The target was a cyclophilin TM1367-like domain-containing protein from Archaea. Its site combined strands bearing aromatic and charged side chains with proline-rich loops that offered backbone groups for hydrogen bonding.

Target sequence: MTKKISILVNDFEIEATLLEDKCPQTCAKIWESLPLKGKAKIYKEEIYFDIPIEIEPENAIPNTEQGDISYWPEGPAFCIFFGDSQPVSPVNTFGKIEEGIEKLQQVEQGDKVTVRKSPSGQEL

Starting 65-residue minibinder: RLEELAKRFSKRLSKRARRVFRLLARMRRDGEISDEEAEARYEHALHAFSEEPAIQEMVREDRAA

Folding the sequences together gives this model.
């Protein structure tokens, strides 16, 4: 069973699949806390917002790839990578964007971000 | 550069900011990231904590150099 989340910003929505095999505790904690809301902070090709969730580092990696969804323990923050930008320090990379990564380029500082459980990702 | 500024501002930084800068210094010292990558991550951290007055002063000093 694969869990999916939706990330809504402005007038568009993108979907990501949770990587429960890599970060099971991070995925569970984030899932239980949804919906999460915040205001976007932008650094190069990364969108992030602070979340009030404490999670221990879990298979944390110092480098990310385009499409990665990660939890930054030192924020703590929810992070969305859509280019070559790298995290400040190792992150629990617990999700991967399915499609629509290019839409993130239009997001601006202060835009409202909502993350919620995705009904479309409940199949098989 | 930014690592040295972080040391100079250490007592004025928040606990979160100080912890992050110490972590980056350790990662560079231990070879987990290159000097170039460490500098980029310091800049990213300055953005992440940009609301703090000490961080704002560090940014001004870095840009003046």
């Amino acid at each position: 069973m694969t869990k999916k989340i939706s990330i809504l910003v402005n007038d568009f929505e993108i979907e990501a699949t949770l990587l429960e095999d890599k970060c099971p505790q991070t995925c569970a904690k984030i899932w239980e806390s949804l919906p999460l809301k915040g205001k976007a902070k932008i650094y190069k090709e990364e969108i992030y917002f602070d979340i009030p969730i404490e999670i221990e580092p879990e298979n944390a990696i110092p480098n990310t790839e385009q499409g990665d969804i990660s939890y930054w323990p030192e924020g703590p923050a929810f992070c969305i990578f859509f280019g070559d930008s790298q995290p400040v320090s190792p992150v629990n990379t617990f999700g991967k964007i399915e499609e629509g990564i290019e839409k993130l380029q239009q997001v601006e500082q202060g835009d409202k971000v909502t993350v919620r459980k995705s009904p479309s990702g409940q199949e098989l | 550069r930014l690592e040295e500024l972080a040391k100079r501002f250490s007592k004025r930084l928040s606990k979160r900011a100080r912890r992050v800068f110490r972590l980056l210094a350790r990662m560079r010292r231990d070879g987990e990231i290159s000097d170039e990558e460490a500098e980029a991550r310091y800049e990213h951290a300055l953005h992440a904590f940009s609301e703090e007055p000490a961080i704002q002063e560090m940014v001004r000093e870095d840009r003046a150099a």

The binder met this surface with its second and third helices. No laboratory measurements were made: every structure and every effect described here was computed. Each round altered the template, meaning the best design so far.

Consider first R41Y+E43F. It was predicted to hurt binding severely and was dropped. In helix 3, binder Arg41 had hydrogen-bonded to the backbone of target Pro62 and Pro87, while binder Glu43 only grazed target Tyr43. The variant could not be placed reliably. Losing arginine's hydrogen-bond donors was a plausible cause, though the substitutions were not separated.

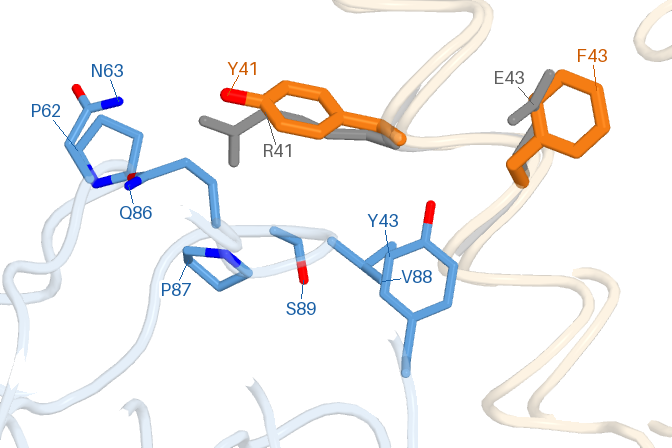
R41Y+E43F near target Tyr43, Pro62 and Pro87, with old side chains gray, new ones orange and target residues blue. Each close-up shows one of several predicted models, with close polar atoms joined by dashes; a bond that most other predictions lack is treated as absent in the text.

The outcome of H47D+D62A was a predicted stabilization of the complex, and the variant became the template. Binder His47, in helix 3, had hydrogen-bonded to target Tyr48 and the Ile42 backbone; aspartate kept only the packing against target Tyr43. Binder position 62, in helix 4, made no lasting contact either way. Binder Arg16 gained a bond to the target's Pro73 backbone, but the contacts did not clearly explain the improvement.

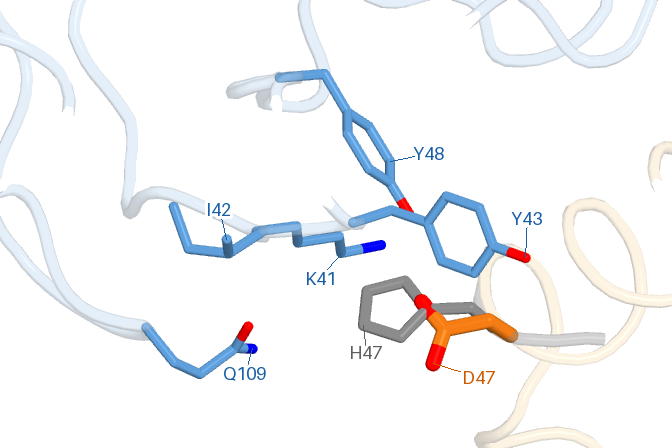
H47D beside target Ile42, Tyr43 and Tyr48.

Binding was next examined for E43I, and the result was a predicted loss relative to the template. Isoleucine gave up glutamate's light touch on target Tyr43. Binder Arg16 also lost its salt bridge to target Glu54, and binder Met27 left target Pro90, suggesting an indirect effect on how the helices sat.

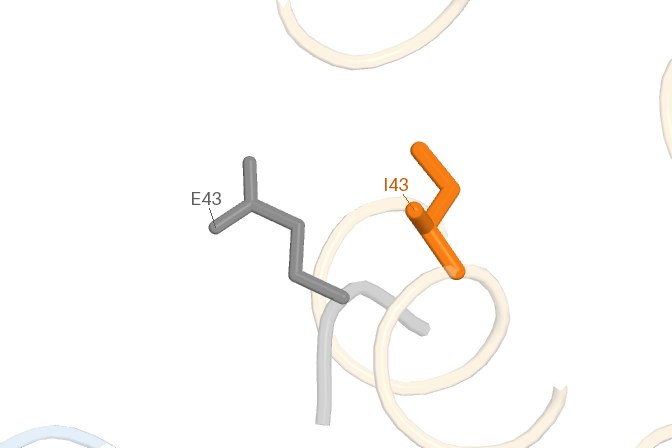
E43I, with the old binder laid onto the new pose and no target residue near enough to draw.

Take R19I+L23G+A45S. It was expected to hurt binding and was not kept. In helix 2, binder residue 19 traded a salt bridge with target Glu74 for simple packing, and residue 23 lost contact with target Ser89. Binder Ser45, in helix 3, settled against target Val88, apparently without compensating. Glycine may also have loosened helix 2.

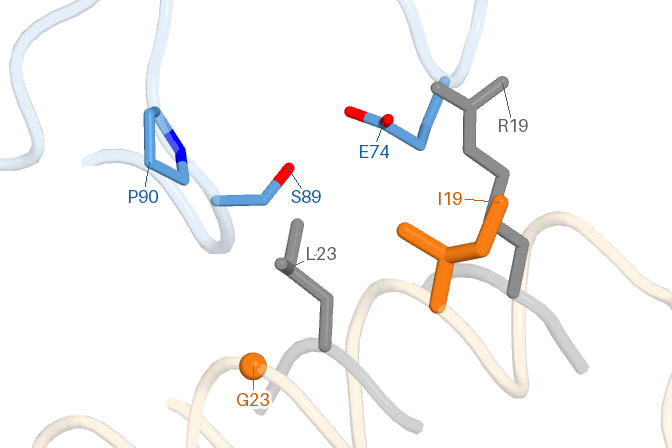
R19I+L23G near target Glu74, Ser89 and Pro90.

V20I+D47N left the modelled stability of the complex about unchanged, so the template stood. In helix 2, the larger binder Ile20 reached target Trp72 and Val88 as well as Glu74, and binder Asn47 recovered the hydrogen bonds that histidine had made. Other contacts were lost, and the additions brought no net benefit.

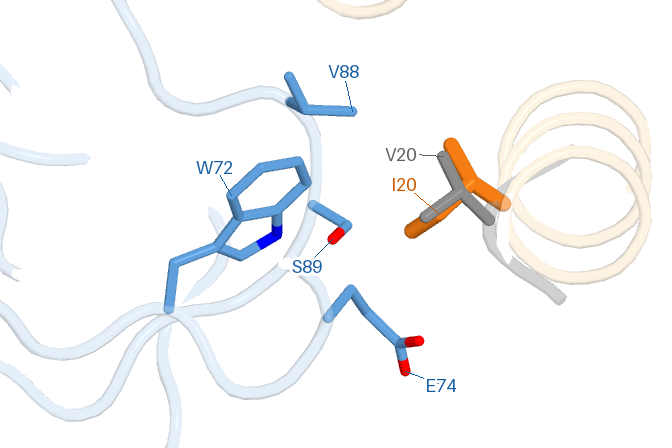
V20I among target Trp72, Glu74 and Val88.

For R16D+E43R, predicted binding fell below that of the template. Both substitutions reversed a charge, and the binder shifted. In helix 2, binder Asp16 paired with target Lys41 in place of Glu54, but lay near the like charge of target Asp50, a possible source of repulsion. Binder Arg43 found no steady partner.

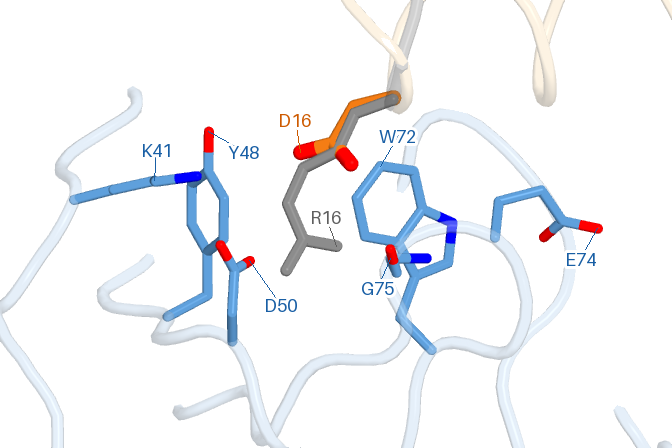
R16D near target Lys41, Asp50 and Trp72, with the old binder laid onto the new pose.

Turn to H44I. It was predicted to hurt binding greatly. In helix 3, binder His44 had nestled against target Tyr43, Pro87 and Val88 while hydrogen-bonding to target Glu46 and the Gln86 backbone. Isoleucine offered neither a flat ring nor polar atoms, which may explain why no dependable binding arrangement emerged.

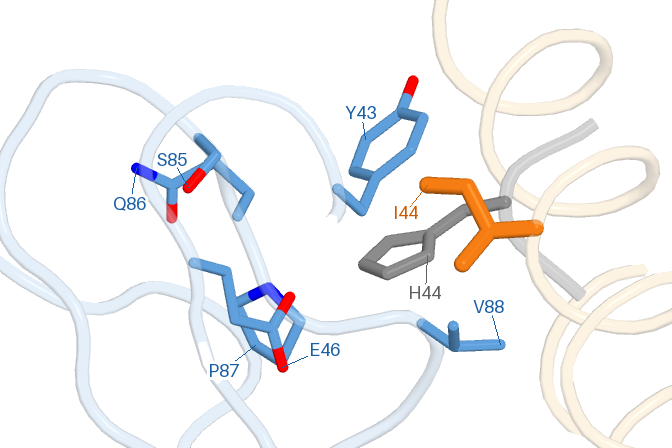
H44I among target Tyr43, Glu46, Gln86, Pro87 and Val88.

The outcome of R16L+E43D+F49V was a large computed destabilization. It removed the binder arginine that bridged to target Glu54, shortened the acid near target Tyr43, and took away the helix 3 ring that rested on target Trp72. The variant's placement was uncertain, and no single substitution could be blamed.

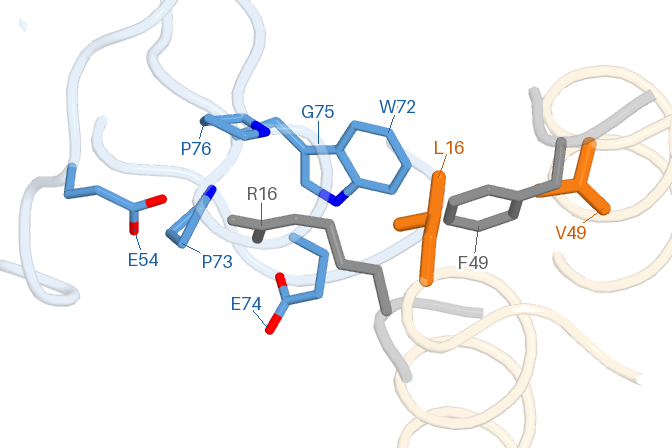
R16L+F49V near target Glu54, Trp72 and Pro73.

When binding was examined for A48D+F49N, the result was a predicted loss. Both helix 3 positions had leaned on target Trp72. Binder Asp48 kept that contact and added a hydrogen bond to target Tyr48, but binder Asn49 disengaged, and the salt bridges to target Glu54 and Glu74 disappeared. Small polar groups probably suited this aromatic patch poorly, since they must shed water to pack.

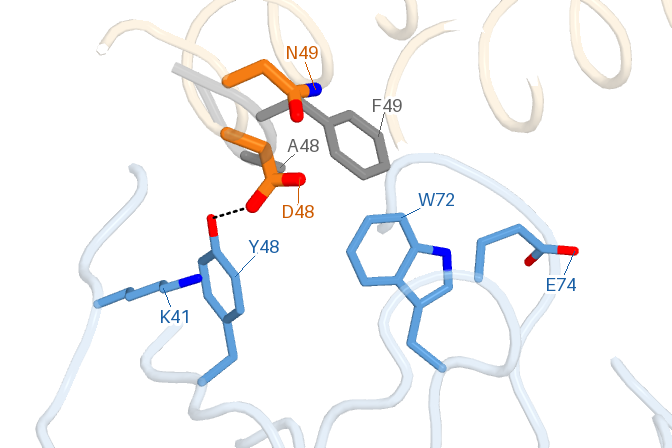
A48D+F49N beside target Tyr48 and Trp72.

Consider A45G. It was predicted to help binding and entered the template. Alanine and glycine both merely brushed target Val88, but binder Val20 now packed against that residue. Removing a methyl group may have let the helices settle closer to the target loop.

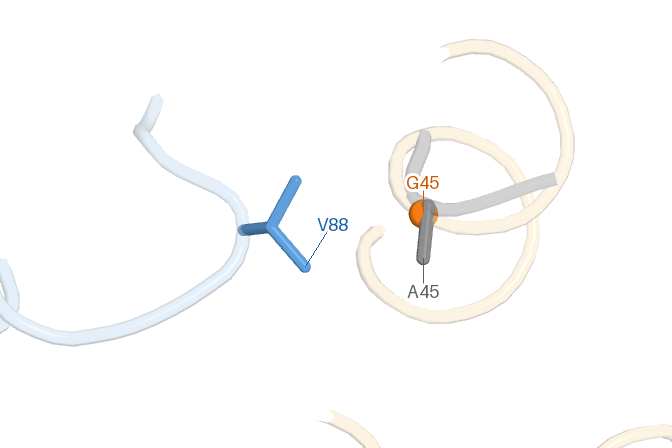
A45G beside target Val88.

R16K left the complex about as stable as before in the prediction and was not adopted. Binder Arg16 had bonded to target Glu54 and the Pro73 backbone; lysine bonded to the target's Gly75 backbone instead. A long, positive side chain seemed to matter more than that particular salt bridge.

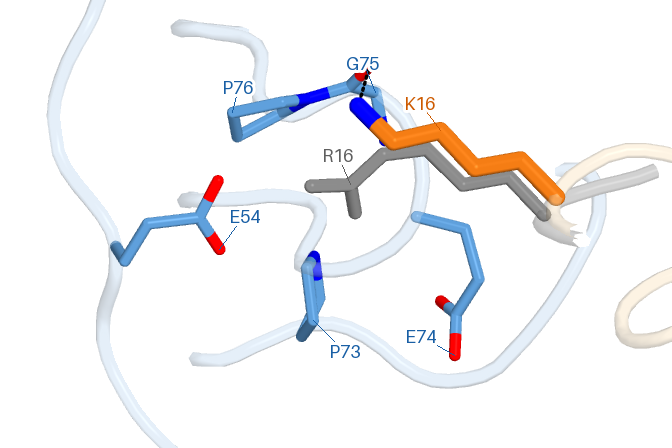
R16K near target Glu54, Pro73 and Gly75.

For V20T+A40E+D47H, computed binding was on a par with the template, which was retained. Binder His47 regained its hydrogen bonds to target Ile42 and Tyr48, whereas binder Thr20 only skimmed the surface that valine had packed against. Binder position 40, in helix 3, stayed at the fringe of target Tyr43. Opposing effects could have cancelled.

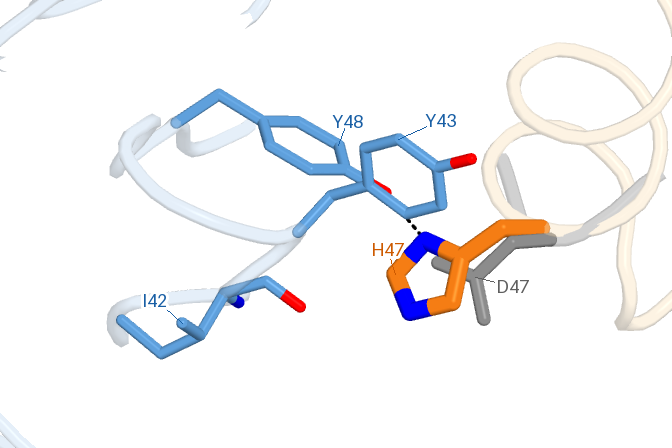
D47H beside target Ile42, Tyr43 and Tyr48.

Now take V20T alone. It was expected to help binding and was carried forward. Threonine, similar in shape to valine, kept the packing on target Glu74 and Val88, and binder Arg41 gained contact with target Gln86. A hydroxyl may have suited this partly polar spot. The preceding round's other substitutions had apparently masked the benefit.

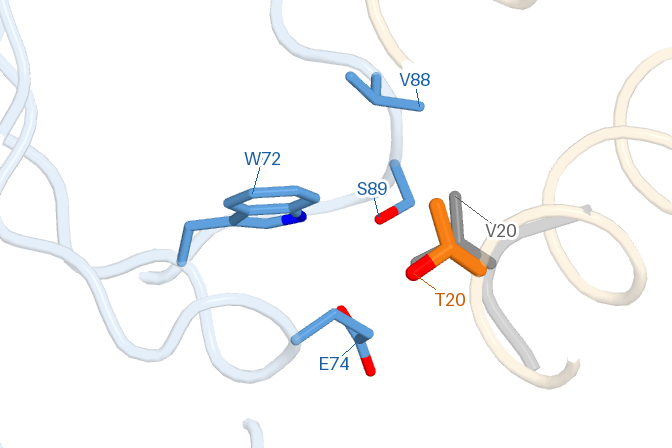
V20T among target Trp72, Glu74, Val88 and Ser89.

The outcome of R16V+H44E+G45F was a severe predicted destabilization, with no trustworthy pose. The binder lost its positive charge at position 16, placed an acid where histidine had bonded to target Glu46, and added bulk near target Val88. Any of these could have contributed.

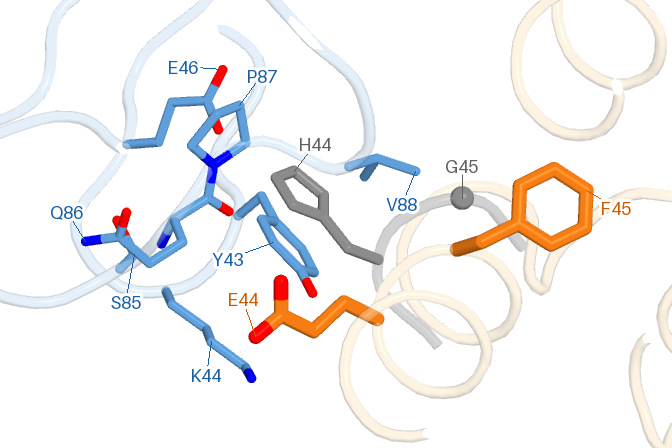
H44E+G45F near target Tyr43, Glu46 and Val88.

Binding was then examined for S10D+A40E+F49Y, and the result was a predicted gain, giving a new template. Binder Glu40 formed a salt bridge with target Lys44, which alanine could not. Binder Tyr49 preserved the ring contact with target Trp72 and added a hydrogen bond to the target's Glu74 backbone. Binder position 10, in helix 1, had no steady contact before or after. The new bonds plausibly outweighed contacts lost elsewhere, although no substitution was tested alone.

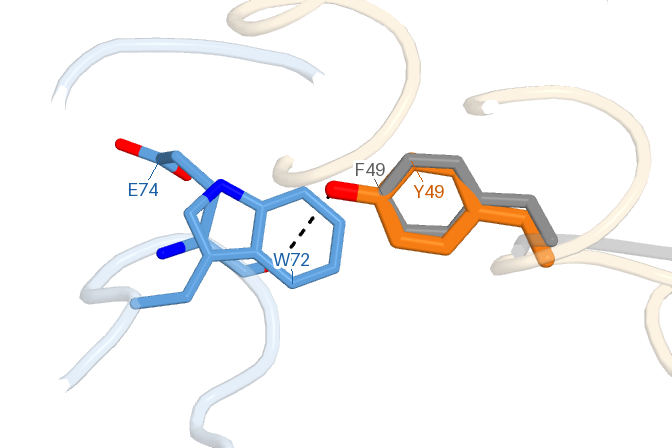
F49Y beside target Trp72 and Glu74.

Turn to H44L. It was predicted to hurt binding severely. Leucine still packed against target Tyr43, Pro87 and Val88, but the hydrogen bonds to target Glu46 and Gln86 were gone, as was binder Glu40's salt bridge. Together with H44I, this suggested that filling the space could not replace histidine's polar bonds.

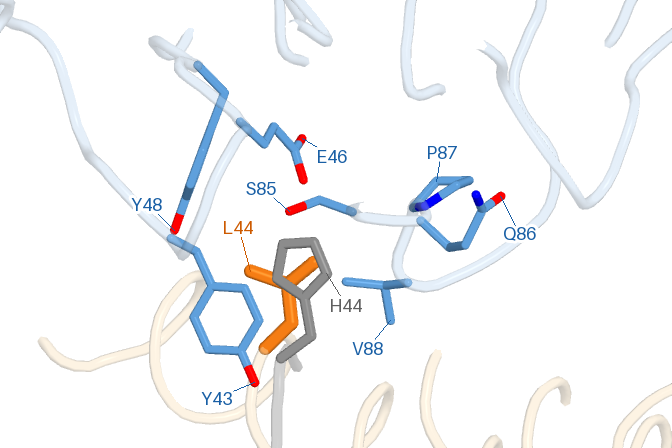
H44L among target Tyr43, Glu46, Gln86, Pro87 and Val88.

R41V greatly destabilized the modelled complex, leaving no reliable placement. Short, nonpolar valine could not reproduce binder Arg41's bonds to the backbone of target Pro62 and Pro87. This implied that losing the arginine could also have sufficed to explain the first round.

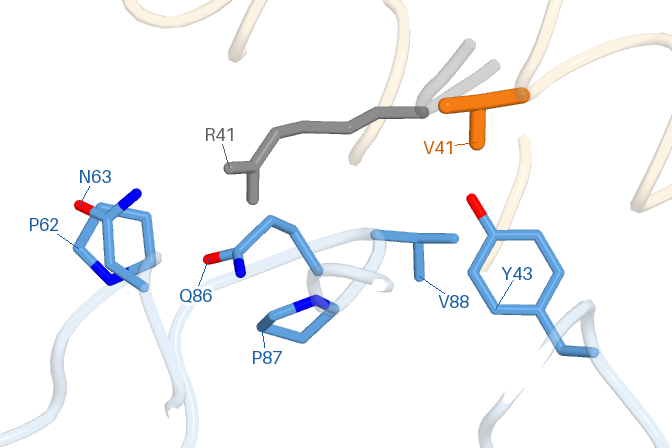
R41V near target Pro62, Asn63 and Pro87.

The best design carried S10D+V20T+A40E+G45 in place of alanine, together with H47D+F49Y+D62A. It was predicted to bind far better than the starting minibinder, with a confidently modelled interface.

Final sequence: RLEELAKRFDKRLSKRARRTFRLLARMRRDGEISDEEAEERYEHGLDAYSEEPAIQEMVREARAA

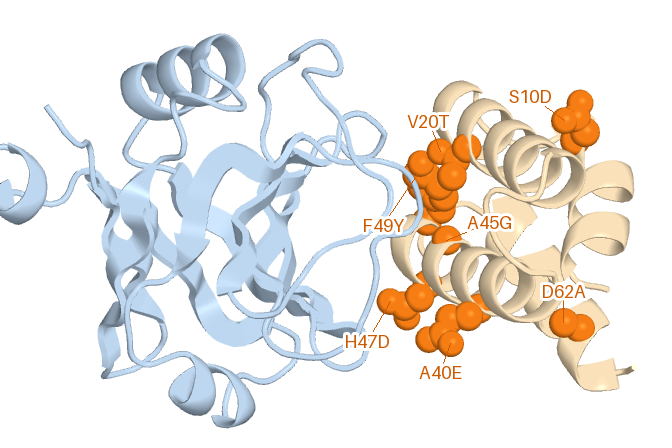
The whole final complex, with the target pale blue, the binder pale orange and side chains that differ from the start as orange spheres.

The predictions favored a binder anchored by polar residues on helix 3: histidine at 44, which both packed and bonded to target Glu46 and Gln86, and arginine at 41, which reached the backbone of the target's loops. Against target Trp72, they favored alanine at binder position 48 and an aromatic ring at 49. The best design used tyrosine there, with glutamate at 40 facing target Lys44 and aspartate at 47 against target Tyr43, though each arrived alongside other substitutions. On helix 2, the preferred pattern was arginine or lysine at 16 and threonine at 20, with binder Arg19 retained against target Glu74 and binder Leu24 against target Val88. Glycine was favored over alanine at binder position 45.

The changes to avoid, by these predictions, were replacing binder His44 or Arg41, putting isoleucine at 43, and combinations that removed the positive charges at 16 and 19 or the ring at 49. Extra hydrogen bonds alone, as seen at binder positions 47 and 48, did not ensure better predicted binding.